# Designing a minibinder against an Rrf2 family regulator

The target is a bacterial transcriptional regulator of the Rrf2 family. Its binding site is mostly helical, bringing together residues near the N-terminus, a cysteine-containing segment with neighboring loops, and a long helical stretch toward the C-terminus.

Target sequence: MIRTHKKEQYALRAMLELAKKSGKGPTKISDIAAAQAIPIRFLEVILSQLKASGFVDSKRGFYGGYYLLRPPDQITVGDVLRFMQGDEDPAHRVSCMSKKECPFNCDCAFVPMWTKLNKAVFKIYDETSFQDLLNIERRRH

The binder has 66 residues and meets the site with two helices.

Starting binder sequence: ENNYSKEELEEIKEFLEHHMDLLRYVKKYLSSPKSIKAFHKTHRELLDWYNEIERMIEEVEEEEKQ

Computed backbone of the complex, before any changes:
Amino acid sequence: MIRTHKKEQYALRAMLELAKKSGKGPTKISDIAAAQAIPIRFLEVILSQLKASGFVDSKRGFYGGYYLLRPPDQITVGDVLRFMQGDEDPAHRVSCMSKKECPFNCDCAFVPMWTKLNKAVFKIYDETSFQDLLNIERRRH
Amino acid sequence: ENNYSKEELEEIKEFLEHHMDLLRYVKKYLSSPKSIKAFHKTHRELLDWYNEIERMIEEVEEEEKQ
Repeated sequence: MIRTHKKEQYALRAMLELAKKSGKGPTKISDIAAAQAIPIRFLEVILSQLKASGFVDSKRGFYGGYYLLRPPDQITVGDVLRFMQGDEDPAHRVSCMSKKECPFNCDCAFVPMWTKLNKAVFKIYDETSFQDLLNIERRRH
Repeated sequence: ENNYSKEELEEIKEFLEHHMDLLRYVKKYLSSPKSIKAFHKTHRELLDWYNEIERMIEEVEEEEKQ
């Protein structure tokens, strides 16, 4: 069974590929999958979610594919990761952190640590745009 | 003292692995000294927690042998 934790990384890879092609017309799903080594069945689901976010749209037809709706400098890693997580706090996937009904269970040592670390992690993600990713990748080429 | 089952500890461990992997992926694209420093501090704290969870799993496994 494929673990859901790779879904977020695949979304970032897909967004990076679309950012590389920004201004060059739509990109076919098969080209995104090949360029970023994403299993195509997961990529179909991920692109559907990204369309719902307003970051990405698609065009049908022979010349169709996917494209960014916003410039890469207006989309951060944090924006994409927040959307991919949805309304559900990722900590809710851990059963001990989803015990909302018992007030005596809320003193989990992990919850305060995660709250602090999550802020630190998203501070890094929110400072990193897809234009920054493009700039770095182009320099290393 | 130890309110966590082995299954819960394994879930926390996988959760930490996931977030360290995401952070490491993004680290490849950080260019400012401030962002790189923030990465190293944050990653070290995540790794320290990961190691603590592994120790707790080992303790539960030792108790199961008794």

Everything said here about binding, structures and outcomes alike, comes from computational prediction and not from measurement. Each trial mutates the best design so far and is compared with it. Mutations are always in the binder, and target residues are identified as such.

## The two helices and their connecting loop

Trial 1 makes E11->H in the first helix, where the glutamate hydrogen-bonds to target S95, including its backbone. The predicted effect is strongly negative, and E11 stays. The mutant cannot be placed on the target with confidence, so there are no new contacts to inspect. Histidine may be unable to reproduce the hydrogen-bonding geometry of the carboxylate.

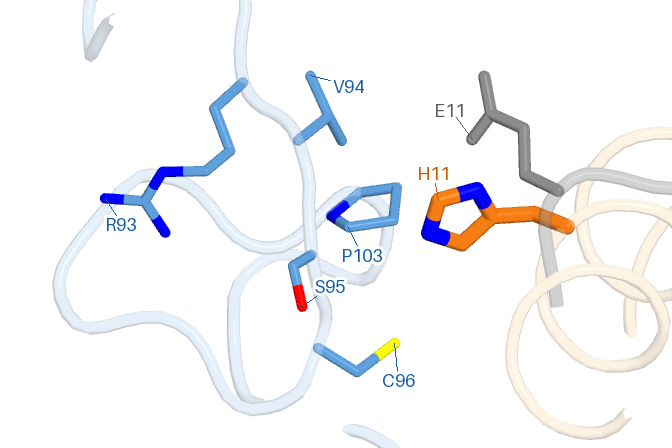
E11->H is shown near target R93, V94, S95 and C96, with the old side chain in gray, the new one in orange and target residues in blue. Throughout, dashed lines are the polar contacts of just the one model drawn; the description keeps to bonds found in a majority of the models.

Trial 2 makes W49->F in the second helix, where the tryptophan rests against target F110 and M113. Computed binding goes up, and the mutation is carried forward. F49 touches the same two residues, so the contacts alone do not explain the gain. A smaller, wholly nonpolar ring may fit this hydrophobic patch more comfortably.

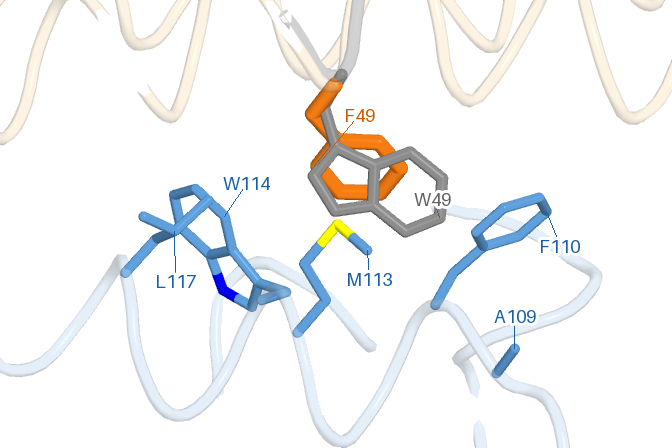
W49->F is shown with target F110, M113, W114 and L117.

Trial 3 combines E8->Q + K28->Q at opposite ends of the first helix. Binder E8 only grazes target P103, while K28 has a backbone hydrogen bond with target R140. The pair is computed to be favorable, and both mutations are kept. Q8 lies against target C96, and Q28 adds packing and another hydrogen bond to target R140. Elsewhere, binder L30 gains target T128 and binder L23 loses target I124. Removing a positive charge beside an arginine plausibly helps, although either mutation could be responsible.

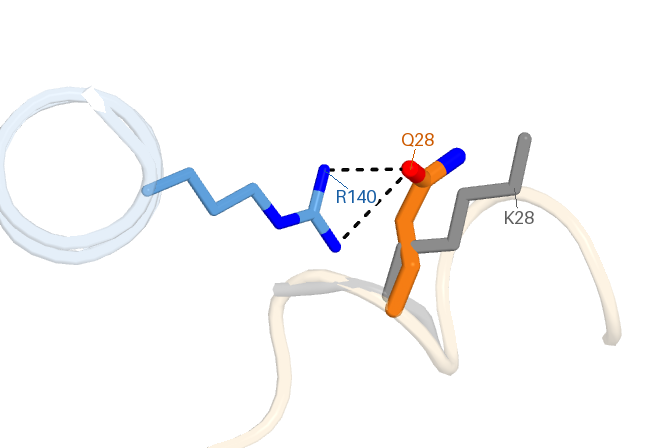
K28->Q is shown beside target R140.

Trial 4 tests H18->Q + S31->G. Binder H18 sits against target H5 and hydrogen-bonds to both its backbone and target E8, while S31, in the connecting loop, touches target I136. Computed binding goes down sharply, and neither mutation is kept. Q18 still touches target H5 but makes neither hydrogen bond, G31 hardly reaches target I136, and binder N3 loses target F104. The missing bonds, a more flexible loop, or both could account for the drop.

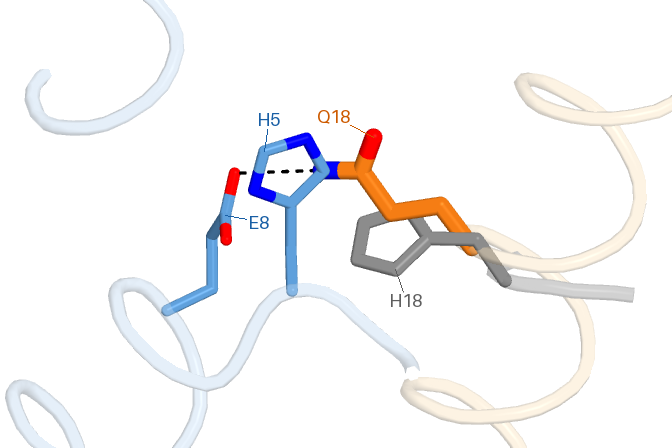
H18->Q is shown with target H5 and E8.

Trial 5 makes V26->F + Q28->D late in the first helix. V26 nestles against target V77 and Y125, and Q28 hydrogen-bonds to target R140. The combination is computed to be highly unfavorable and is dropped. No reliable binding arrangement emerges. Phenylalanine may be too large for the valine's space, and aspartate, despite a charge that suits arginine, may be too short to replace glutamine.

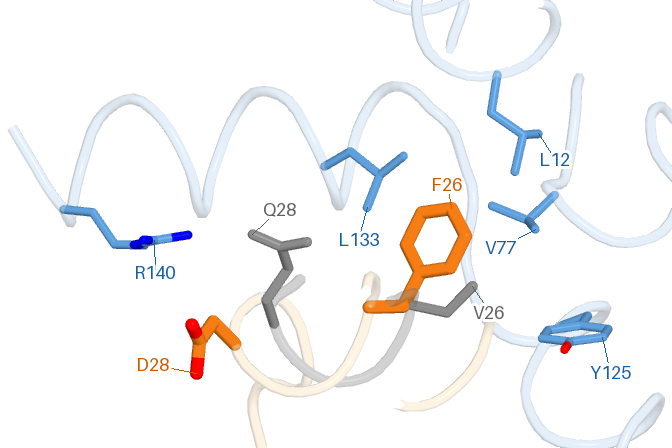
V26->F + Q28->D is shown with target L12, V77, Y125, L133 and R140.

## The N-terminal loop, the first helix and their neighbors

Trial 6 introduces E14->R + F15->K in the first helix. E14 forms a salt bridge with target R3, and F15 lies among target P90, A91, V94, M97 and W114. The predicted effect is large and negative, so both original residues stay. R14 finds no stable partner, and K15 retains only target W114. Binder N3 loses target F104 and binder Y4 and Q8 lose target C96, though binder L23 regains target I124. The likely costs are a positive charge facing an arginine and another in a nonpolar pocket.

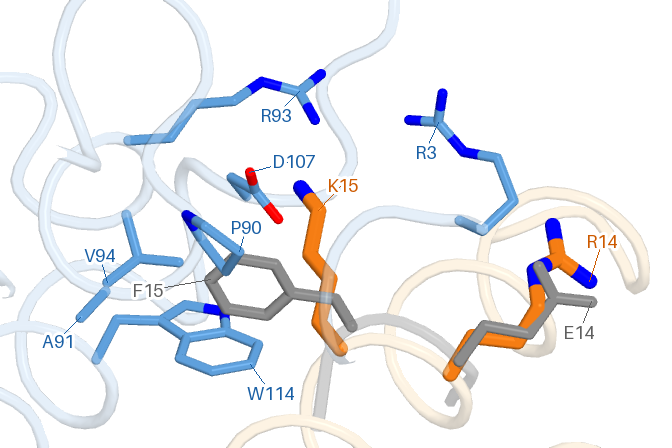
E14->R + F15->K is shown with target R3, P90, A91, V94 and W114.

Trial 7 makes E1->Q + N3->E in the N-terminal loop. E1 has no lasting contact with the target, while N3 touches target F104. Computed binding is essentially unchanged, and the best design so far stays as it is. Neither new residue holds a steady contact, which suggests that this particular touch on target F104 contributes little.

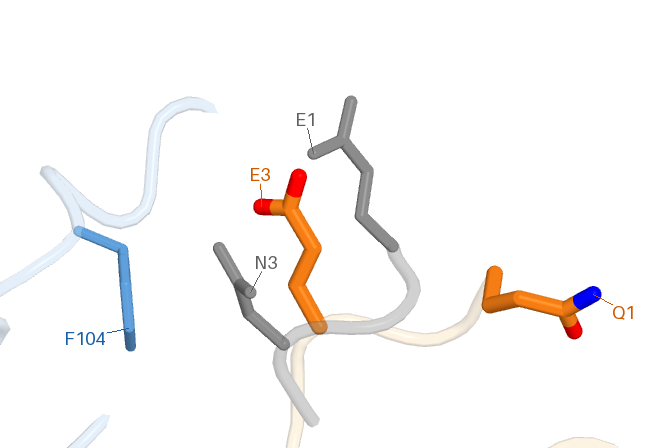
E1->Q + N3->E is shown with target F104.

Trial 8 pairs E14->L + L30->K. E14 is the salt-bridge partner of target R3, and L30, in the connecting loop, leans on target I124 and T128. Computed binding goes far down, and the pair is discarded. The modelled complex is too uncertain to show new contacts. Leucine cannot form the salt bridge, and lysine brings charge to a partly nonpolar surface, so either could be at fault.

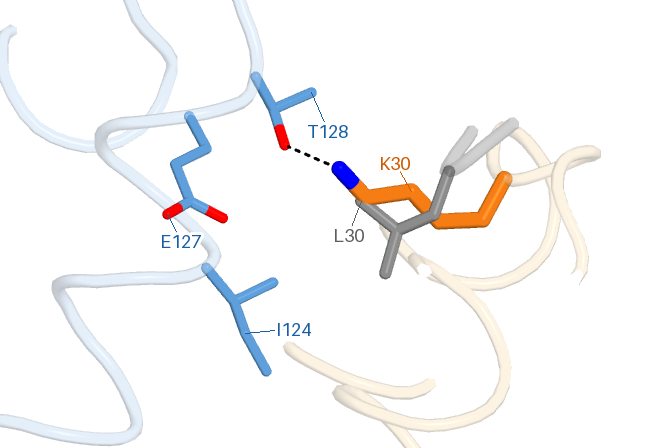
L30->K is shown with target I124, E127 and T128.

Trial 9 tests I12->Y + L30->N. I12, in the first helix, contacts target C96 and F110, while L30 again starts against target I124 and T128. These mutations are computed to be very unfavorable and are not kept. The prediction offers no trustworthy placement for the binder. Tyrosine may crowd its neighbors, and asparagine may cover the target's isoleucine less well than leucine does.

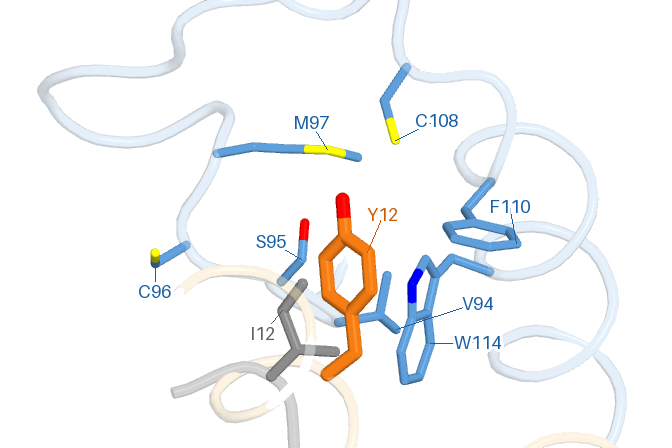
I12->Y is shown with target C96, M97, F110 and W114.

Trial 10 makes Y4->W + L16->F. From the N-terminal loop, Y4 touches target C96, C108 and F110, while L16 in the first helix touches target W114. The predicted effect is negative, and both are left behind. W4 lies against target P103 and F104 instead, and F16 adds target F110. Binder Q8 loses target C96, and binder M56 loses target F110. The larger side chains seem to rearrange the packing at their neighbors' expense.

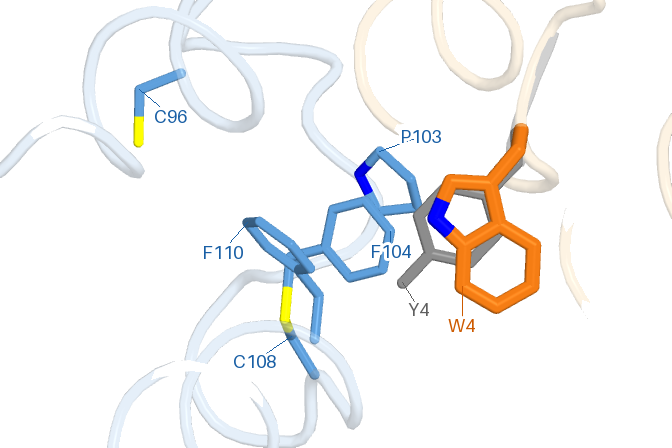
Y4->W is shown with target C96, P103, F104, C108 and F110.

## The second helix and the face it shares with the first

Trial 11 changes one leucine in each helix, L22->Q + L46->D. L22 contacts target E8, Q9 and L81, and L46 contacts target L117. Computed binding goes down steeply, so both leucines remain. No dependable model of the complex results. Both mutations put polar groups opposite target leucines, and burying such groups without partners is probably costly.

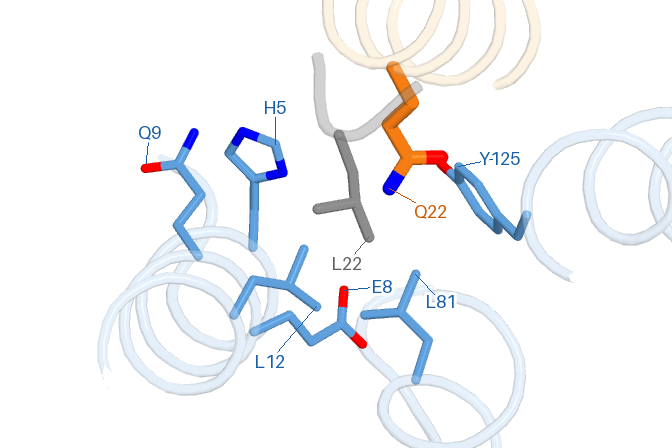
L22->Q is shown with target E8, Q9, L12, L81 and Y125.

Trial 12 adds a single hydroxyl group through F49->Y. In the best design so far, F49 touches target F110, M113, W114 and L117. The mutation is computed to be unfavorable, and phenylalanine stays. Y49 keeps only target F110 and M113. Binder Y4 and I53 lose target F110 as binder F15 gains it, and binder I12 loses target C96. Tyrosine and tryptophan are both larger than phenylalanine and both carry a polar group, so size, polarity or both may explain the preference.

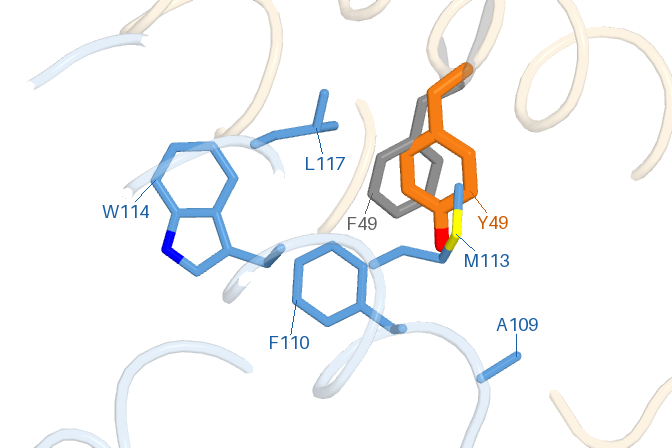
F49->Y is shown with target F110, M113, W114 and L117.

Trial 13 makes A38->I + E45->Y in the second helix, where A38 meets target I124 and E45 meets target L117. The predicted effect is strongly negative, and neither is adopted. Each new residue keeps the same partner, while binder L30 loses target T128. So small a contact change does not explain so large a drop, although the extra bulk might disturb how the helix sits.

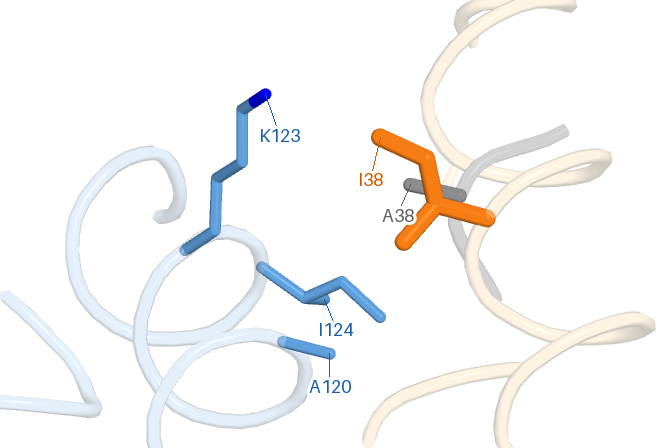
A38->I is shown with target A120, K123 and I124.

## Positions around the perimeter and along the helices

Trial 14 combines N3->P + H18->E. N3 touches target F104, and H18 hydrogen-bonds to target E8 and the backbone of target H5. Computed binding goes down by a wide margin, and the pair is set aside. P3 still touches target F104, while E18 rests on target H5 without either hydrogen bond and may be repelled by target E8. Both replacements for H18 lose the same bonds, which points to the histidine, though neither is tested alone.

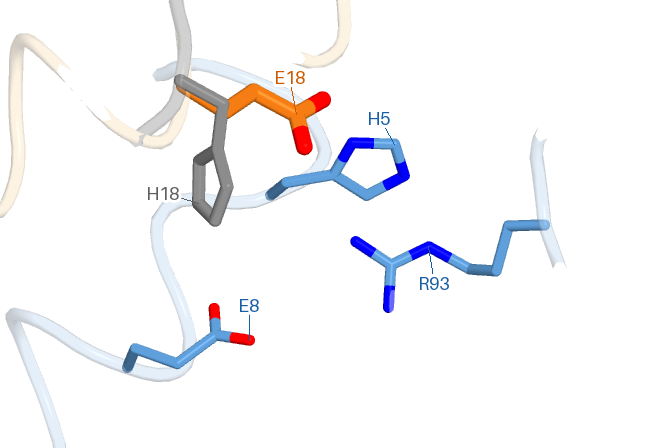
H18->E is shown with target H5, E8 and R93.

Trial 15 tests I12->V + S35->L. I12 contacts target C96 and F110, while S35, early in the second helix, just brushes target E127. The predicted effect is positive, and both mutations are carried forward. V12 keeps target F110 and trades target C96 for M97, L35 settles against target E127, and binder Y4 gains target P103. An easier fit for valine, the longer reach of leucine, or both may underlie the gain.

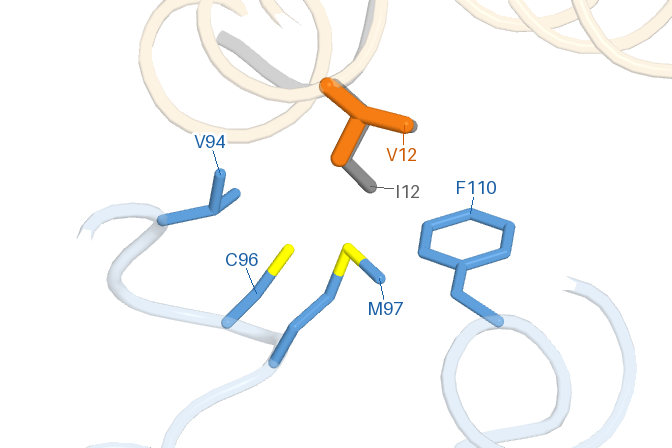
I12->V is shown with target V94, C96, M97 and F110.

Trial 16 makes Y29->W + E45->W. Y29, at the end of the first helix, touches target L16, L133 and I136, and E45 touches target L117. The pair is computed to be unfavorable and is not retained. W29 exchanges target L16 for L12, and W45 adds target M113 and K116. Binder V26 gains target V77, but binder Y4 loses target P103 and binder L22 loses target Q9. The large rings may win local contacts while shifting the fit elsewhere.

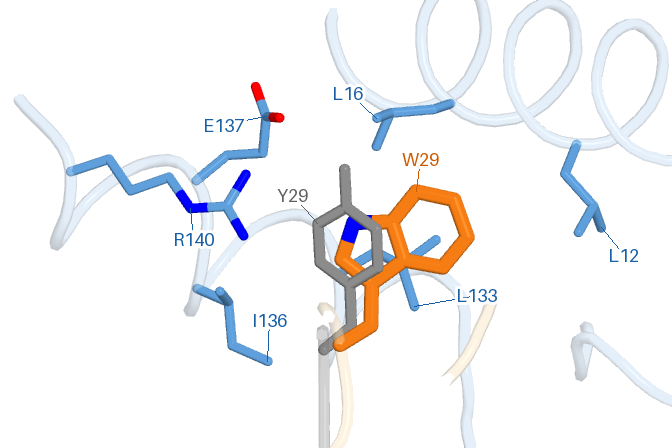
Y29->W is shown with target L12, L16, L133 and I136.

## The whole interface

The best design overall comes from trial 15 and carries E8->Q + I12->V + K28->Q + S35->L + W49->F. Its computed binding is far better than that of the starting design, and its interface is predicted with confidence.

Final binder sequence: ENNYSKEQLEEVKEFLEHHMDLLRYVKQYLSSPKLIKAFHKTHRELLDFYNEIERMIEEVEEEEKQ

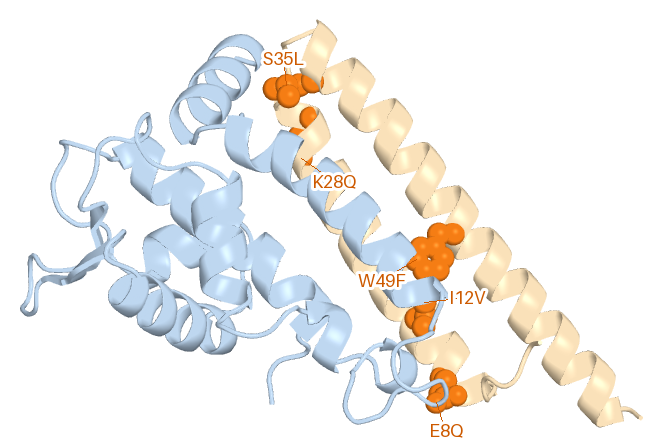
The final complex is shown with the target in pale blue, the binder in pale orange and the side chains that differ from the start as orange spheres.

The predictions favor a closely fitted nonpolar face. Binder F49 covers target F110, M113, W114 and L117, and phenylalanine is preferred there over both tryptophan and tyrosine. Around it, binder Y4, V12 and L16 pack against target F110 or W114, F15 occupies the pocket by target P90 and V94, and L46 meets target L117. Binder L22, V26, Y29, L30 and A38 continue the face toward target L81, I124, Y125 and L133.

Among polar contacts, the predictions favor glutamate at binder position 11 for target S95, histidine at 18 for target H5 and E8, and glutamine at 28 for target R140. Binder Q8 and L35 add packing on target C96 and E127. Only positions 11 and 49 are tested alone, so the other preferences are less certain.

The predictions argue against putting charged or polar side chains in place of the nonpolar ones at binder positions 15, 22, 30 and 46, against giving up the hydrogen bonds at 11 and 18, and against added bulk at 4, 12, 16, 26, 29, 38 and 45. In these models, the target favors side chains that fit the available space and leave their neighbors' contacts intact.